User: A lone tyrosine sits among the many charged residues of this site on a Mur ligase central domain-containing protein from Bacteroidota.

Target: MTASIYQQSIDKQRVIITGGQSGLITNMVRHVLTSNQRKYDFFSDGQLESFLTDAPVLIIEAQHQLADYHHHILLLTDNPTGELKELEKIADATPKGGIIIYPELNKELKALATRERPDVQVIPYNIYKHEKQQNKTILITSTNEKFPIALNTTNELACVGAARELLKKIGISSGQFYRAVSTFQS

Starting minibinder: MSREEREEEEGRLREELWRALMRARREMGYDDWHPIFAIYANIFDYTNDEALEWYIRKLMRDYGGDDELYRRVLDLVRRFRRRRRRIR

How do the two fit together?

Reply: All structures and binding outcomes here are computed rather than measured. The binder's first helix reaches from target R179 to target D11, a loop meets the target's tyrosine, Y6, and the second and third helices lie against target residues including Q13, K96 and G97. Each design is compared with the parent sequence, meaning the best so far.

User: Is this binder improved by F37→A + W54→R?

Reply: It appears not; predicted binding worsens greatly. In helix 2, binder F37 lies against target K12, Q13 and H72, while alanine reaches only H72. Binder position 54 has no stable target contact either way, but arginine could disturb the fold, so either substitution may be responsible.

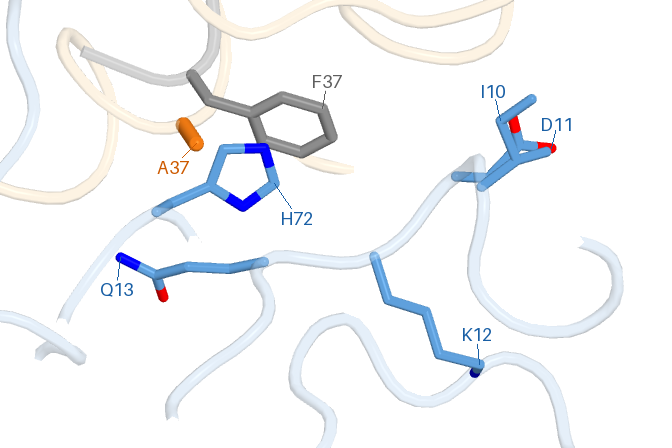
F37→A is shown near target K12, Q13 and H72, with the old side chain gray, the new one orange and target residues blue. Here and below, any dashes link polar atoms that lie close in one sampled model; a bond that most other predictions lack is treated as absent in the text.

User: Estimate whether W18→H improves, impairs, or maintains binding.

Reply: It likely impairs it, by the prediction. In helix 1, histidine keeps tryptophan's hydrogen bond to the target's D11 backbone and its contact with P56, but trades A55 for K12. The smaller, more polar ring probably covers this patch less well.

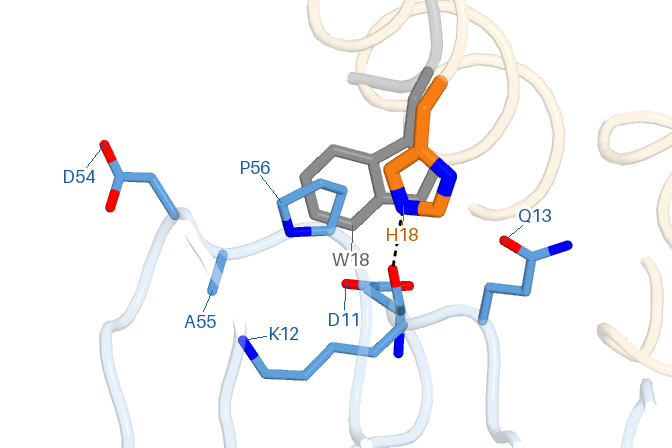
W18→H is shown with target D11, K12, A55 and P56.

User: Is A38→F + K58→L a neutral change as far as binding goes?

Reply: No, it's predicted to be detrimental. Binder A38 rests on target G97, whereas phenylalanine meets target K12, Q13 and H72 in a shifted pose. In helix 3, leucine gives up the salt bridge to target D119. Crowding and the lost charge pair could both contribute.

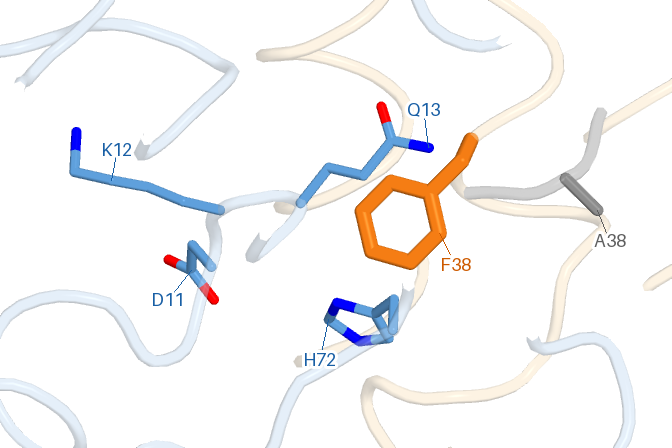
A38→F is shown with target K12, Q13 and H72, the old binder overlaid on the new pose.

User: Say we engineer A38→H into the binder. Gain, loss, or no real change in binding?

Reply: A large predicted loss. With histidine replacing the alanine against target G97, the binder cannot be placed reliably. Alanine's methyl group probably fits close to the target backbone, where a ring has little room.

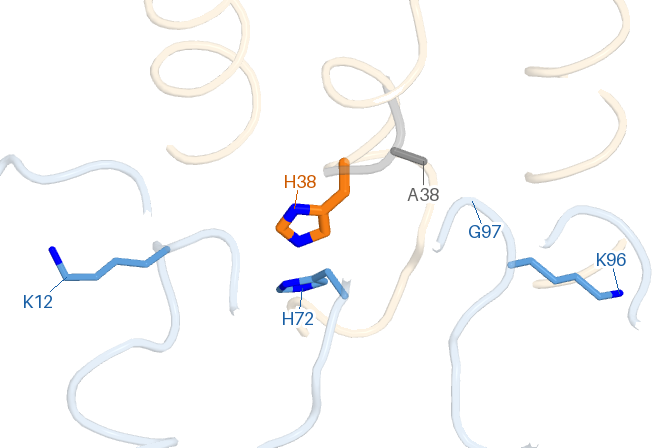
A38→H is shown with target H72, K96 and G97.

User: Is this binder improved by G11→Q + D31→Y?

Reply: It appears not; modelled binding is far worse. Binder G11 in helix 1 only grazes target R38, and binder D31 in the loop only grazes target I10. The larger replacements leave no dependable pose, and those faint contacts do not explain why.

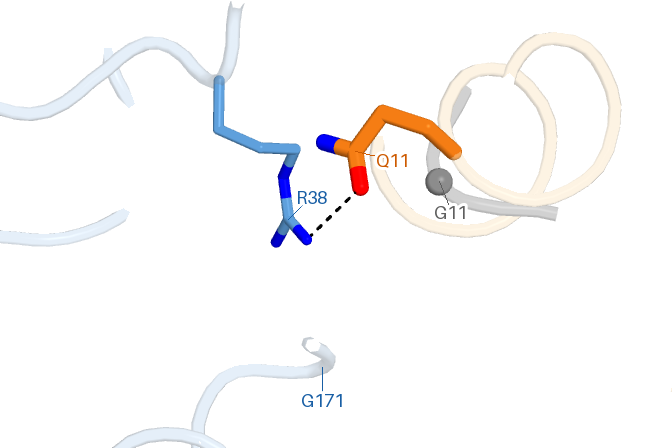
G11→Q is shown with target R38 and G171.

User: Estimate whether G11→P + R14→L improves, impairs, or maintains binding.

Reply: It is expected to impair it severely. Binder R14 hydrogen-bonds to the target's K169 backbone and lies against I170 and G171; leucine keeps only G171. Proline at 11 hardly meets the target but may distort helix 1, where E4 and E7 lose packing. The two effects cannot be separated.

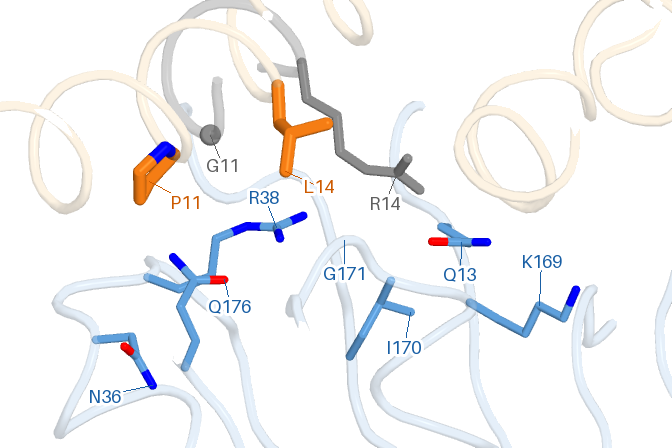
G11→P + R14→L is shown with target R38, K169, I170 and G171.

User: Is F37→Y + Y40→R neutral for binding?

Reply: No, it's computed to be detrimental. Tyrosine at 37 gains a hydrogen bond to the target's I10 backbone and keeps H72, but leaves K12 and Q13. Binder Y40 also rests on target Q13, which arginine merely brushes. Losing both rings from that glutamine may outweigh the new bond.

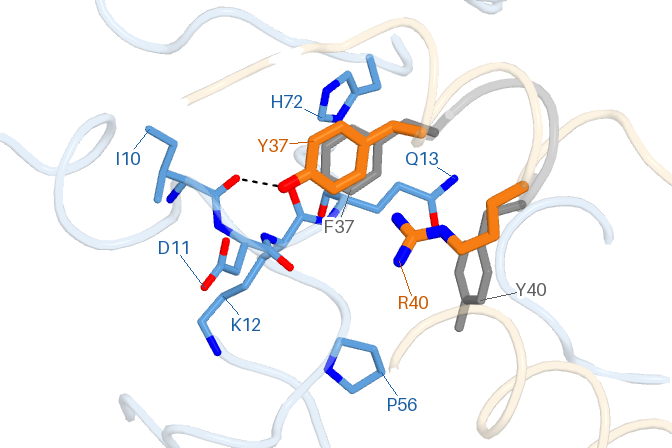
F37→Y + Y40→R is shown with target I10, K12, Q13 and H72.

User: Say we put R19→M into the binder. Gain, loss, or no real change?

Reply: A large loss in predicted binding. Binder R19 in helix 1 forms a salt bridge with target D54, while uncharged methionine only skims target P56. Neighbouring binder W18 also moves off target A55 and P56 onto Q13, so the arginine may help position this stretch of helix.

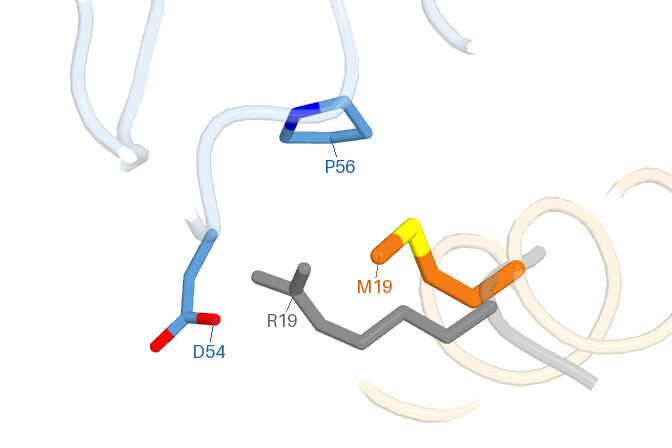
R19→M is shown with target D54 and P56.

User: Is this binder improved by E7→R + D62→F?

Reply: It appears not; predicted binding falls sharply. Binder E7 hydrogen-bonds to target S173 and pairs with target R179, but arginine finds no lasting partner. The binder docks differently, with position 62 leaving target D119 for R38, P56 and V57. Repulsion from target R179 is plausible, though the phenylalanine may matter too.

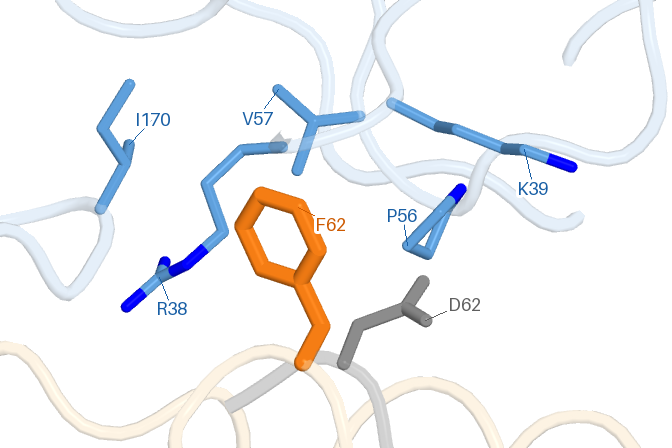
D62→F is shown with target R38, P56 and V57, the old binder overlaid on the new pose.

User: Estimate whether D32→Y improves, impairs, or maintains binding.

Reply: It likely impairs it greatly, according to the model. In the binder's loop, D32 hydrogen-bonds to target Y6 and forms a salt bridge with the target's R14. With bulky, neutral tyrosine there, no reliable pose emerges, suggesting that the small acid anchors the loop.

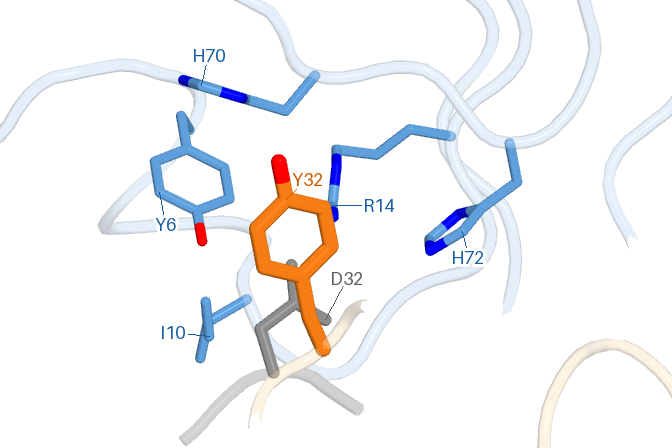
D32→Y is shown with target Y6, I10 and R14.

User: Is R14→H in the binder a neutral change?

Reply: No, it's predicted to be strongly beneficial, and this design becomes the parent sequence. Arginine bonds to the target's K169 backbone and lies against I170 and G171, but brings positive charge close to target R38. Mostly uncharged histidine only brushes target R38, I170 and G171. Relief from repulsion probably outweighs the lost contacts.

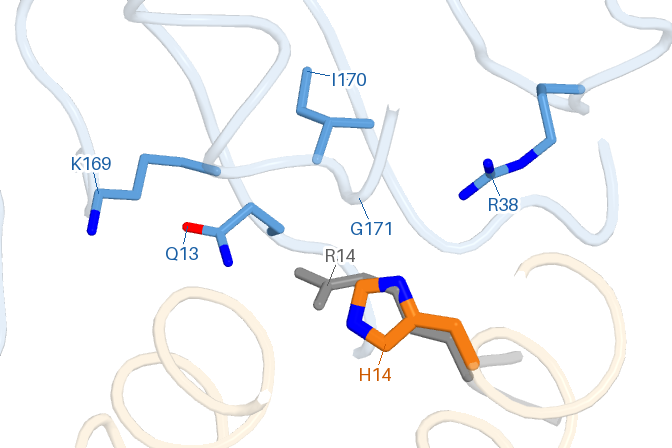
R14→H is shown with target R38, K169, I170 and G171.

User: Say we engineer W18→Y + R26→F into this parent sequence. Gain, loss, or no real change?

Reply: A predicted loss. Tyrosine at 18 retains the hydrogen bond to the target's D11 backbone and the P56 contact, but not tryptophan's reach to D54 and A55. Further along helix 1, phenylalanine at 26 drops a salt bridge to target D11. Either could account for the decline.

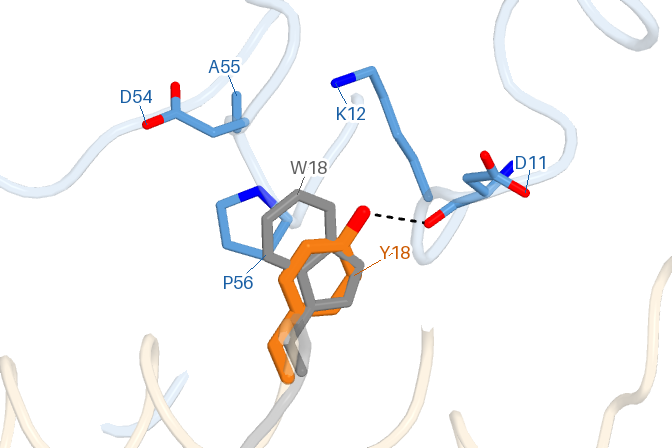
W18→Y is shown with target D11, D54, A55 and P56.

User: Is the binder improved by E15→M + D31→V?

Reply: It appears not; predicted binding stays about the same, and neither substitution is kept. Binder position 15 exchanges a faint contact with target K39 for packing against P56, while valine at 31, unlike the aspartate, just reaches target I10. These added hydrophobic contacts seem to bring no net benefit.

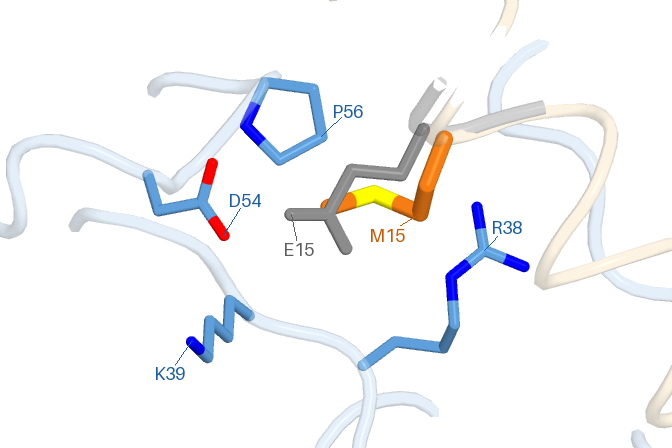
E15→M is shown with target K39, D54 and P56.

User: Estimate whether N42→D improves, impairs, or maintains binding.

Reply: It is expected to impair it. In helix 2, binder N42 hydrogen-bonds to target K169. Aspartate makes that a salt bridge and adds a hydrogen bond to target Q121, while binder F37 loses target H72. The contacts do not clearly explain the result; stripping water from the new charge may be costly.

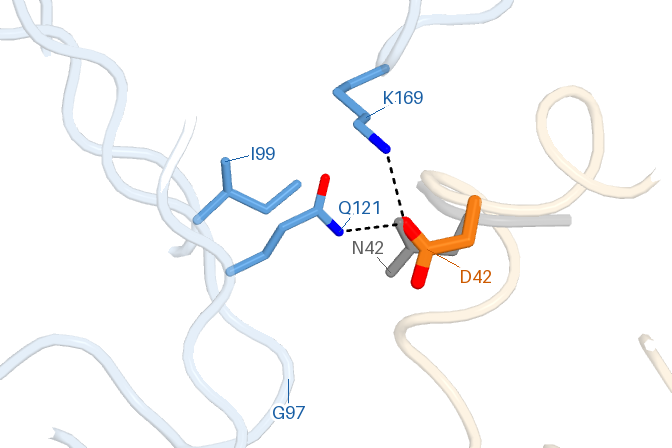
N42→D is shown with target G97, Q121 and K169.

User: Is E7→K + E15→S neutral as far as binding goes?

Reply: No, it's modelled as detrimental. Lysine at 7 abandons target S173, Q176 and R179 for S35, N36 and Q37. Serine at 15 bonds to the target's D54 backbone instead of grazing K39. Binder Y40 and K58 also lose their partners. As with arginine, a positive charge at 7 may be unwelcome near target R179, though neither design isolates it.

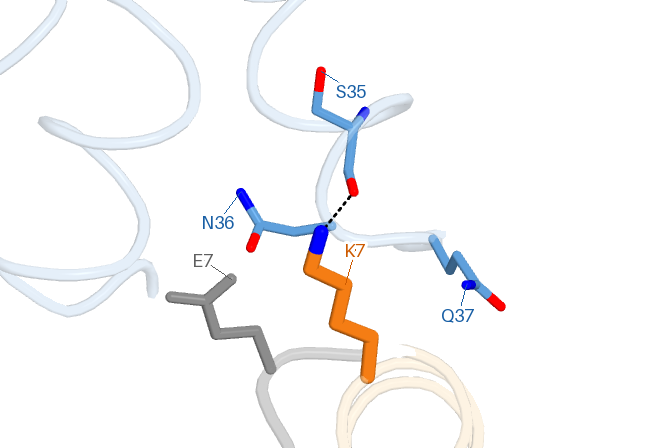
E7→K is shown with target S35, N36 and Q37, the old binder overlaid on the new pose.

User: Say we introduce Y40→V. Gain, loss, or no real change?

Reply: A large computed loss. Valine gives up tyrosine's contact with target Q13 and scarcely reaches target K169. Binder E7 and W18 also lose their hydrogen bonds to the target, so the ring in helix 2 may help seat helix 1 as well.

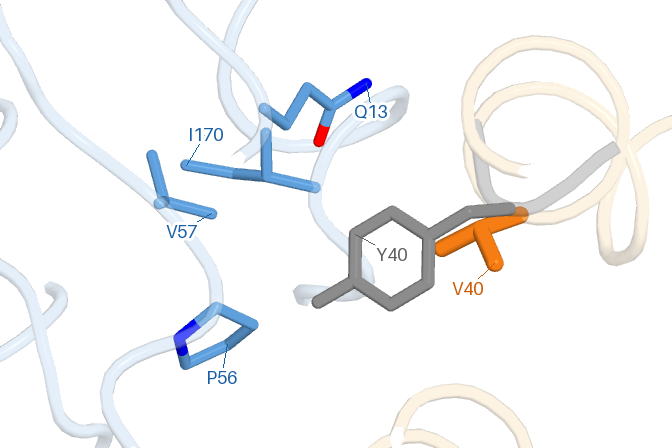
Y40→V is shown with target Q13, P56 and I170.

User: Is the binder improved by H14→Y + M22→V?

Reply: It appears so; predicted binding improves, and this design becomes the parent sequence. Tyrosine settles against target I170 and G171, which histidine only brushes, while valine at 22 keeps methionine's contact with target D11. Regaining packing without a positive charge near target R38 is a plausible reason, but valine may share the credit.

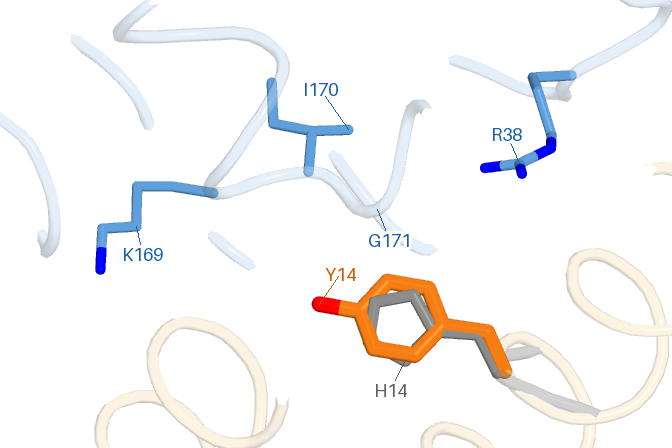
H14→Y is shown with target R38, I170 and G171.

User: Which design is best overall?

Reply: The one carrying R14→Y + M22→V relative to the start. Its predicted binding is far better than the starting binder's, and its interface is modelled with confidence.

Best design: MSREEREEEEGRLYEELWRALVRARREMGYDDWHPIFAIYANIFDYTNDEALEWYIRKLMRDYGGDDELYRRVLDLVRRFRRRRRRIR

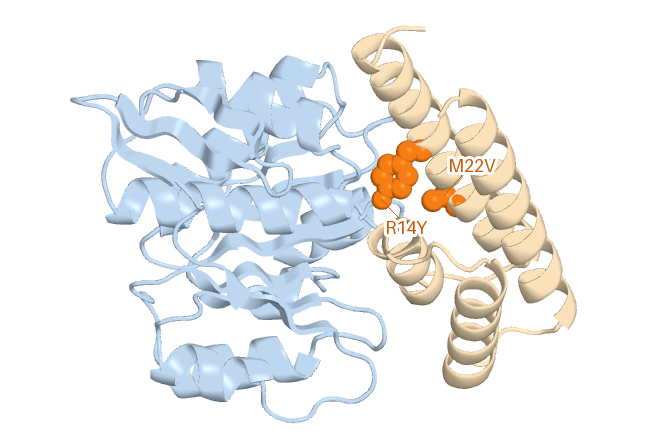
The whole complex is shown with the target pale blue, the binder pale orange and the side chains of R14→Y + M22→V as orange spheres.

User: What does this target want from a binder?

Reply: The predictions favor an uncharged ring at binder position 14, beside target I170 and G171, over an arginine near target R38. They favor keeping the binder's large aromatics: W18 against target A55 and P56, Y40 against target Q13 and, less certainly, F37 against target K12, Q13 and H72. Binder position 38 seems best kept small, and valine is acceptable at 22.

Among polar binder residues, they favor D32 facing target Y6 and R14, neutral N42 facing target K169, and probably E7 facing target S173 and R179. Arginine is preferred to methionine at 19, although its salt bridge to target D54 is absent from the best design.

They argue against rings at binder positions 32 and 38 and against shrinking the interface aromatics. On evidence from paired substitutions only, they also discourage positive charge at 7, replacing G11, and removing the salt bridges of R26 and K58.